Stepwise substitutions in a nanobody against a bacterial DUF86 domain-containing protein

The starting design was a nanobody modelled against a largely helical patch of a bacterial DUF86 domain-containing protein. All structures and binding effects described here were predicted by computation, and none was measured.

Target sequence: MKTDKTYLEDILEAIRRIQEYTSDGEEAFFRSTMIQDAVIRNFEVIGEAAGKLSLRARLNRNIPWRQIIAFRNVLIHDYGNVNLKIVWRTVRDELPTLKRELEQYLQGRLEDDEPVTGL

Starting nanobody, numbered sequentially along its chain: QVQLVESGGGLVQAGGSLRLSCAASGFISVFNWRAWYRQAPGKEREWVAAIGIDGSETKYADSVKGRFTISRDNAKNTVYLQMNSLKPEDTAVYYCYVNSYESYWGQGTQVTVSA

A model of the two together, with the target as the first chain:
Amino acid sequence: MKTDKTYLEDILEAIRRIQEYTSDGEEAFFRSTMIQDAVIRNFEVIGEAAGKLSLRARLNRNIPWRQIIAFRNVLIHDYGNVNLKIVWRTVRDELPTLKRELEQYLQGRLEDDEPVTGL
Amino acid sequence: QVQLVESGGGLVQAGGSLRLSCAASGFISVFNWRAWYRQAPGKEREWVAAIGIDGSETKYADSVKGRFTISRDNAKNTVYLQMNSLKPEDTAVYYCYVNSYESYWGQGTQVTVSA
């Protein structure tokens, strides 16, 4: 049975893989279905691992876990490439922040606040 | 920085309808949820409705279920509140709220429902 720590480490590894696969930049990402599929698969791994976190772990931080889990639904598409721009934006603009927040969580430096009303 | 601008408020007769919009500018994390809150004079601000990233996960306060519908258009970075069958008790300032790693509030738009 995996712990919350193990799931967080799985998410960090998936982020590392995505960043590795996209290291050649935006144009290479949009030209390669292999890179695109690998990136999307690792976002699915992120969502799956996040969904297995305990409620206590998810409530312990200001990380938007519910939206990270639901991001998989944004990625799924009947006809291929329509969401590739949001995938790339997520790689470029979101993964560094998420990685930093997870590293801080694992180091025990995160604030102890309850979530505000909402989803 | 992030700015949330509400629009669509106004004066309407009971039983009428209004549609509120909240357009966001600036960078907001992809991993966000959005909500509407309202505050009537002399009362605490109260939650009205919320919507998740993909638009399919919605929640409503009991007082507005069946009358109000929240929706979002991610391409326009805008969230909407369709308000039908309005009642005088719906009179309030309505606030847009966006949450991710940080919270953002709009300036509010007045909705007044006359009997």

The binder's CDR1 lay across the target's Phe71, Arg89 and Glu94, with Trp33 reaching Gln67 and the target's C-terminal tail. CDR2 met the target helix running from Arg66 to Val74, and Tyr101 of CDR3 rested against the target's loop at Asn62 to Pro64. Each step was made on the best design so far, the incumbent, and compared with it.

The first step put isoleucine in place of Phe31 in CDR1. By the model's reckoning, the variant was a far weaker binder than the incumbent. The ring had sat among the target's Pro64, Gln67, Ile68, Phe71, Thr90 and Glu94, and without it no reliable pose emerged. A smaller, branched side chain probably could not fill that site.

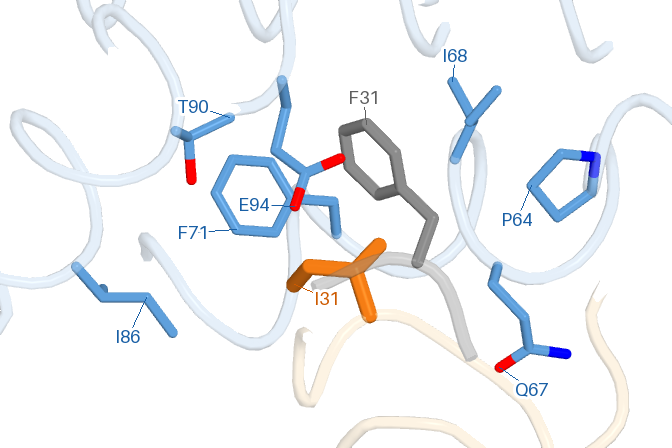
Isoleucine (orange) in place of Phe31 (gray), laid onto the earlier pose, with target residues including Pro64, Ile68 and Phe71 in blue. Dashes in these pictures mark polar contacts in a single prediction; the text follows the consensus of the predictions, so the two can differ.

With asparagine in place of Gly52 in CDR2, the complex was predicted to form far less readily. Glycine had only grazed the target's Gln67 and Leu119, yet the variant could not be placed with confidence. The loop may have needed glycine's small size or backbone freedom.

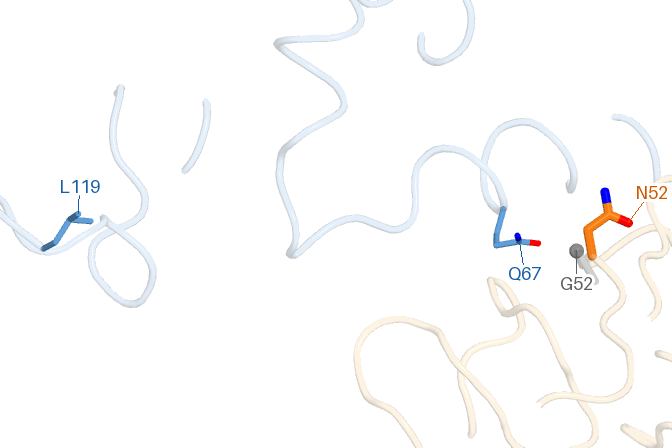
Asparagine in place of Gly52, with the target's Gln67 and Leu119.

The predicted outcome of isoleucine in place of Val30 in CDR1 was a more stable complex, and this variant became the incumbent. Isoleucine kept valine's backbone hydrogen bond and packing with the target's Glu94 but lost contact with Phe71 and Arg89, while the binder's Phe27 left the target's Asp93. These losses did not explain the gain.

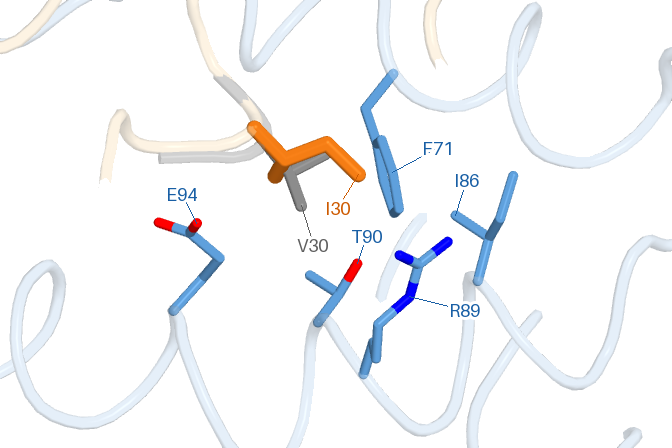
Isoleucine in place of Val30, with the target's Phe71, Arg89 and Glu94.

It seemed that valine in place of Ile53 in CDR2 left predicted affinity lower. The backbone hydrogen bond to the target's Gln67 survived, as did packing on Gln67, Ala70 and Val74. Contact with its Phe71 did not, suggesting that isoleucine's extra carbon supplied useful hydrophobic reach.

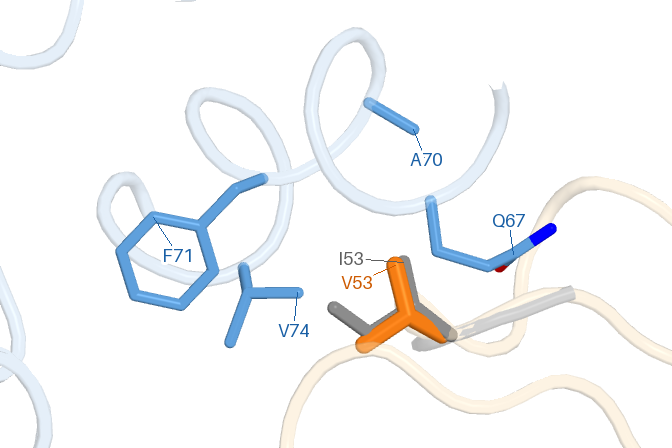
Valine in place of Ile53, with the target's Gln67, Ala70, Phe71 and Val74.

The next step combined aspartate in place of Glu57 in CDR2 with alanine in place of Ser100 and tryptophan in place of Tyr101 in CDR3. Weaker binding was computed. Aspartate kept the salt bridge to the target's Arg66, and alanine stayed peripheral. Tryptophan retained tyrosine's contacts, adding packing on the target's Leu98 and a hydrogen bond to Glu94, while the binder's Ile30 gained the target's Arg89 and Thr90. The added contacts did not account for the decline, and no single substitution could be blamed.

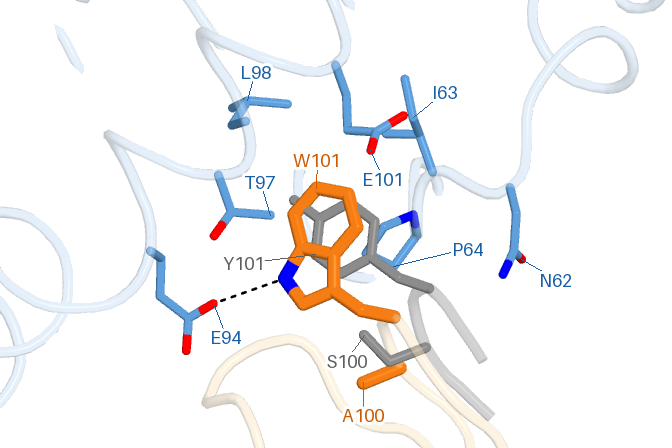
Tryptophan in place of Tyr101 and alanine in place of Ser100, with the target's Pro64, Glu94 and Leu98.

Leucine in place of Trp33 in CDR1, aspartate in place of Glu57 and lysine in place of Asn99 in CDR3 came together next. Against the incumbent, predicted binding was far stronger, and all three were carried forward. Leucine merely brushed the target's Gln67, where tryptophan had packed, and aspartate preserved the Arg66 salt bridge. Neither residue at binder position 99 held a lasting target contact. Ile30 again gained the target's Arg89 and Thr90, but it had done so in the previous, weaker variant too, so the source of the improvement remained unresolved.

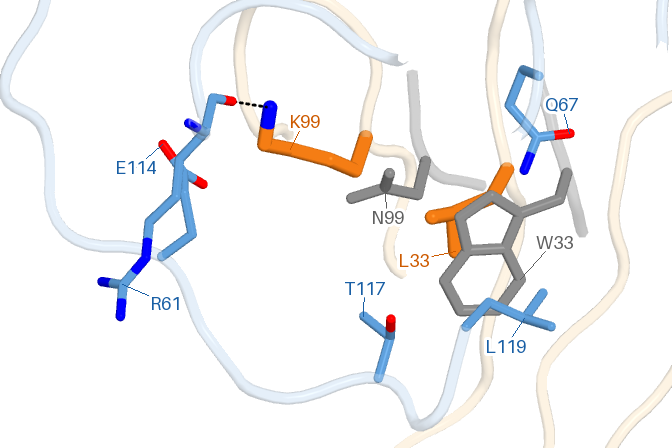
Leucine in place of Trp33 and lysine in place of Asn99, with the target's Arg61, Gln67 and Leu119.

By the model's reckoning, aspartate in place of Ser29 in CDR1 made a much weaker binder. Serine had hydrogen-bonded to the target's Glu94, whereas aspartate set a negative charge beside that carboxylate. Repulsion and the lost bond probably outweighed new packing between the binder's Tyr101 and the target's Leu98.

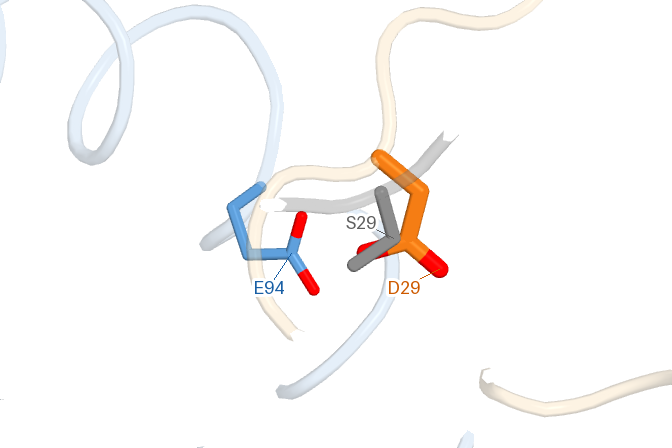
Aspartate in place of Ser29, with the target's Glu94.

With valine back in place of Ile30, the complex was expected to form less readily. Valine kept the Glu94 contacts and touched the target's Phe71, but gave up Arg89 and Thr90. Isoleucine had now been favored in two backgrounds with differing contacts, so its advantage could not be tied to one target residue.

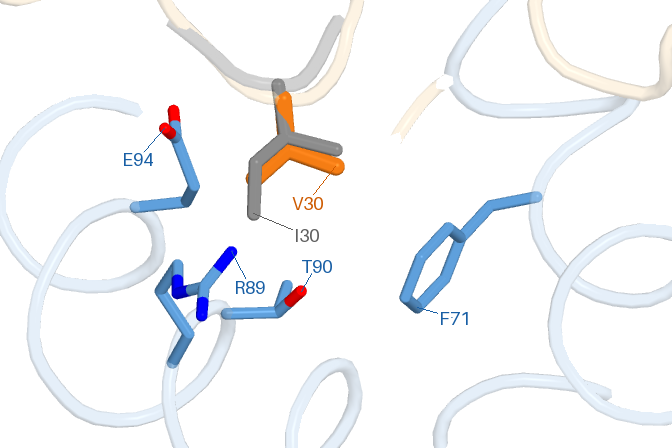
Valine in place of Ile30, with the target's Phe71, Arg89, Thr90 and Glu94.

The modelled outcome of isoleucine in place of Ser100 was a greatly destabilized complex. Serine had scarcely met the target's Pro64, but the variant had no dependable pose. A bulky, branched residue might have disturbed the loop that presented the binder's Tyr101.

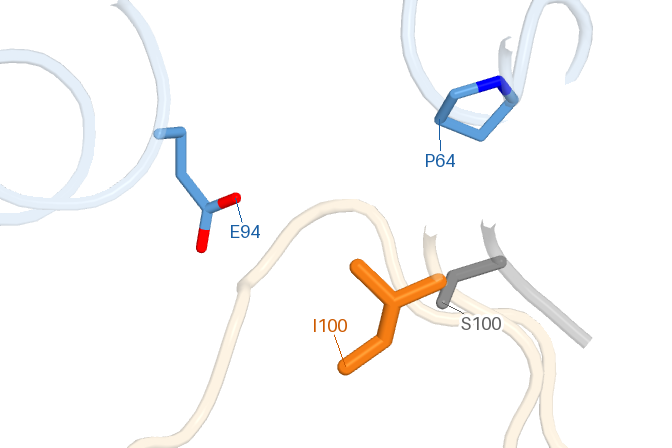
Isoleucine in place of Ser100, with the target's Pro64 and Glu94.

Serine in place of Tyr101 appeared to leave predicted affinity far lower. Tyrosine had covered the target's Ile63, Pro64, Thr97 and Glu101, and the variant found no settled position. Serine kept a hydroxyl but presumably lacked the surface to span this site.

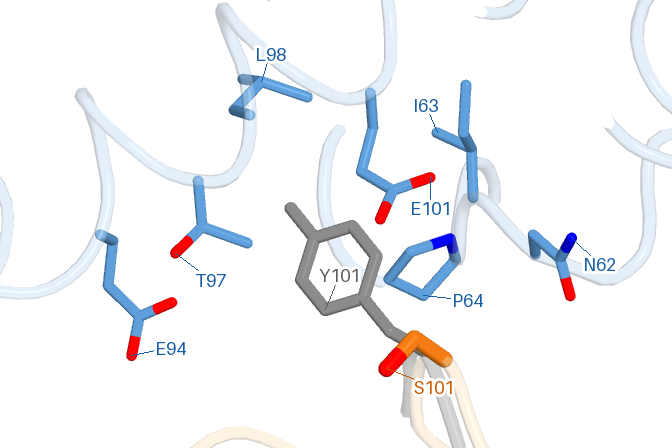
Serine in place of Tyr101, laid onto the earlier pose, with the target's Ile63, Pro64, Thr97 and Glu101.

For serine in place of Asn32 in CDR1, tighter binding was computed, making this the incumbent. Both residues only skimmed the target's Gln67, and the changes lay elsewhere. The binder's framework Ala75 gained a backbone hydrogen bond to the target's Arg89, Ile30 lost its packing on the target's Arg89 and Thr90, and the binder's Lys59 no longer lay near the like charge of the target's Arg66. The smaller residue may have let the nanobody settle differently.

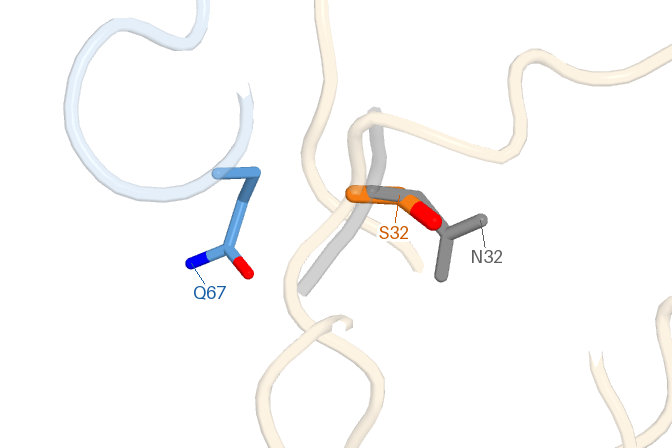
Serine in place of Asn32, with the target's Gln67.

Set against the incumbent, serine in place of Gly52 was predicted to bind far more weakly. It made the same faint contact with the target's Gln67, and the binder's Phe27 gained packing on the target's Glu94, neither of which explained the drop. Together with the asparagine result, this suggested that the loop had little tolerance for a side chain here.

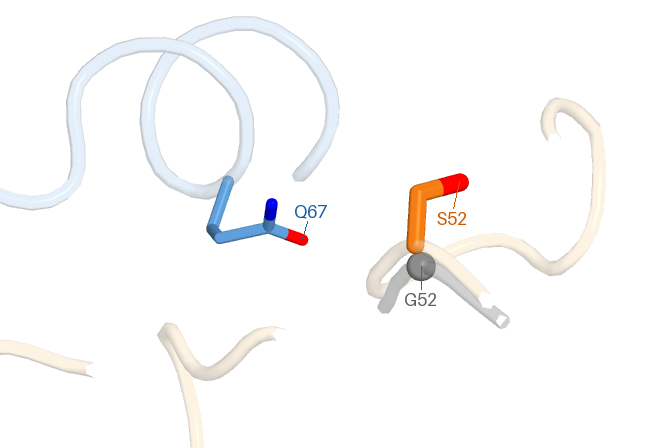
Serine in place of Gly52, with the target's Gln67.

One step introduced phenylalanine in place of Ser32, threonine in place of Asp57 and valine in place of Tyr101. By the model's reckoning, the variant was much the weaker binder, and its placement was uncertain. It added bulk near the target's Gln67, removed the charge paired with Arg66 and took away the ring on Pro64. Any of these could have contributed.

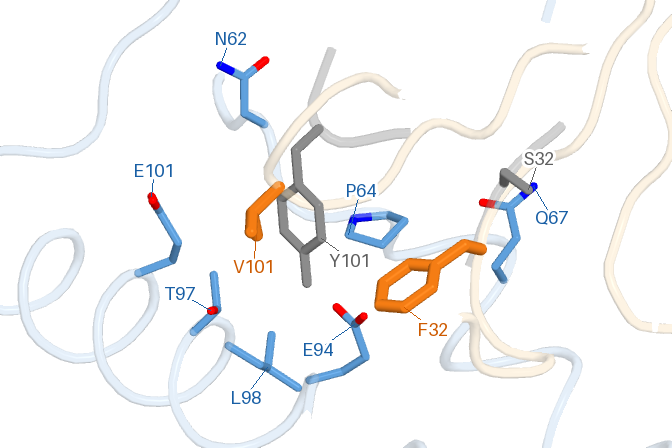
Valine in place of Tyr101 and phenylalanine in place of Ser32, with the target's Pro64, Gln67 and Thr97.

Given leucine in place of Tyr101, the binder was predicted to form its complex far less readily. No trustworthy pose remained to replace tyrosine's fit between the target's Ile63 and Glu101. Hydrophobic character alone was apparently insufficient.

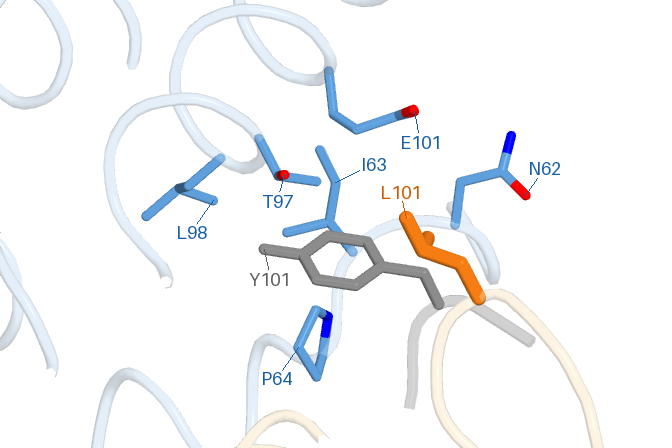
Leucine in place of Tyr101, with the target's Ile63, Pro64, Thr97 and Glu101.

The predicted outcome of threonine in place of Ser32 was a less stable complex. The marginal contact with the target's Gln67 was unchanged and offered no explanation. Since serine had also outdone asparagine, even an added methyl group may have crowded this position.

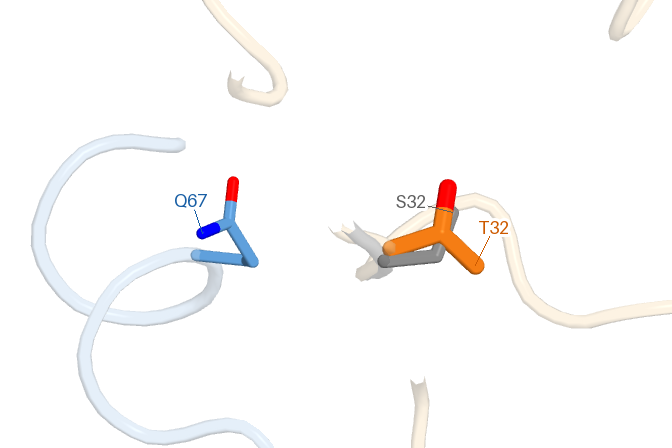
Threonine in place of Ser32, with the target's Gln67.

Leucine in place of Ile30, glycine in place of Lys99 and asparagine in place of Ser100 together seemed to leave predicted affinity much lower. Ile30 had engaged the target's Glu94, while the CDR3 pair had lain at the fringe of its Asn62 loop. With both binder loops altered and no reliable pose, the effects could not be separated.

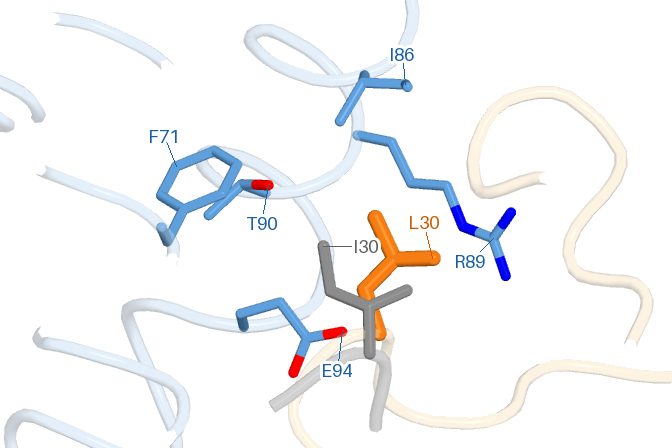
Leucine in place of Ile30, with the target's Phe71, Arg89 and Glu94.

For histidine in place of Ser32, far weaker binding was computed. Serine had hardly engaged the target's Gln67, yet the histidine variant could not be confidently positioned. This fitted the inference that space here was limited.

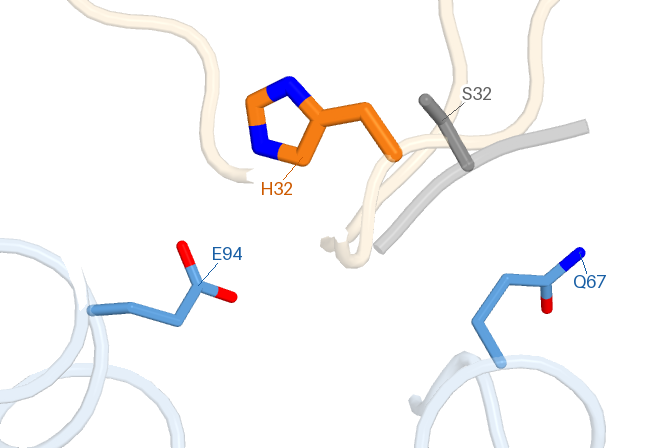
Histidine in place of Ser32, with the target's Gln67 and Glu94.

Compared with the incumbent, glutamine in place of Tyr101 was far weaker in the prediction and yielded no convincing pose. A flexible polar chain, like serine and leucine before it, probably could not reproduce the ring's broad packing on the target's Ile63, Pro64, Thr97 and Glu101.

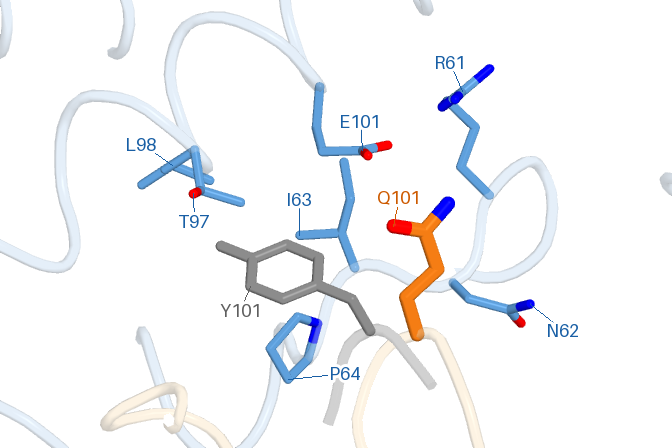
Glutamine in place of Tyr101, laid onto the earlier pose, with the target's Ile63, Pro64, Thr97 and Glu101.

Arginine in place of Ser32, glycine in place of Ser100 and phenylalanine in place of Tyr101 were tried together. By the model's reckoning, this was a far weaker binder, with no well-defined pose. Phenylalanine preserved the ring that had faced the target's Pro64, but arginine added bulk near Gln67 and glycine may have loosened CDR3. The value of tyrosine's hydroxyl therefore remained unknown.

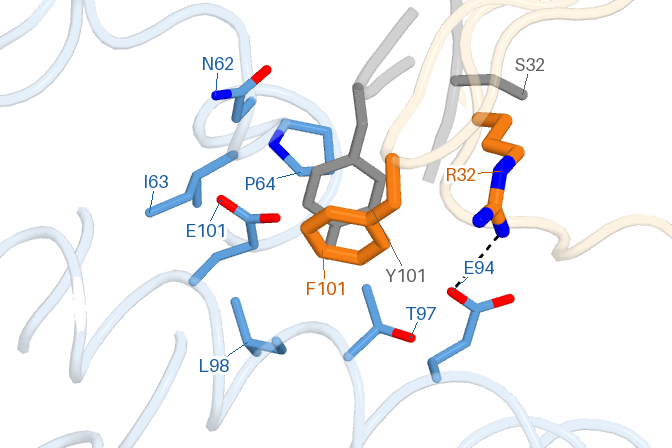
Phenylalanine in place of Tyr101 and arginine in place of Ser32, with the target's Pro64, Glu94 and Thr97.

The best design overall carried Ile30, Ser32, Leu33, Asp57 and Lys99. It had a confidently modelled interface and was predicted to bind far better than the starting nanobody.

Final sequence: QVQLVESGGGLVQAGGSLRLSCAASGFISIFSLRAWYRQAPGKEREWVAAIGIDGSDTKYADSVKGRFTISRDNAKNTVYLQMNSLKPEDTAVYYCYVKSYESYWGQGTQVTVSA

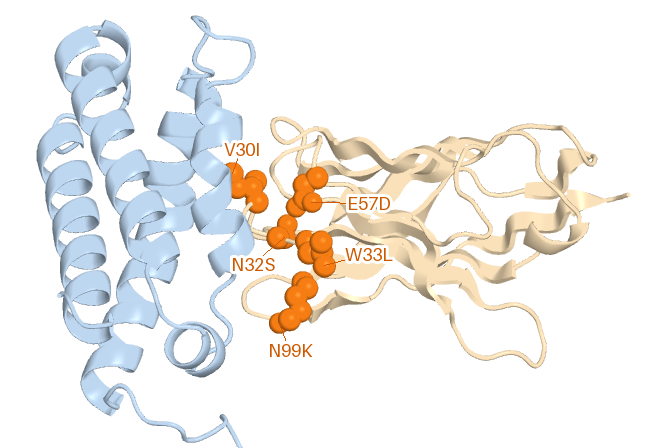
The final complex, with the target pale blue, the binder pale orange and side chains that differ from the start as orange spheres.

For this target, the predictions favored aromatic residues at two binder positions: Phe31 against the target's Pro64, Ile68 and Phe71, and Tyr101 across its Ile63, Pro64, Thr97 and Glu101. They preferred isoleucine to valine at binder position 30, beside the target's Glu94, and at 53, against its Ala70, Phe71 and Val74. Polar support came from the binder's Ser29 bonding to the target's Glu94, Asp54 to Asn73, and an acidic residue at 57 pairing with Arg66, although the last two were never tested in isolation. Leu33, Asp57 and Lys99 were supported only as a set.

The predictions also favored small residues where the binder made little contact: serine at 32 and 100, and glycine at 52. They argued against adding bulk at those positions, placing a negative charge at 29 next to the target's Glu94, or removing either aromatic ring.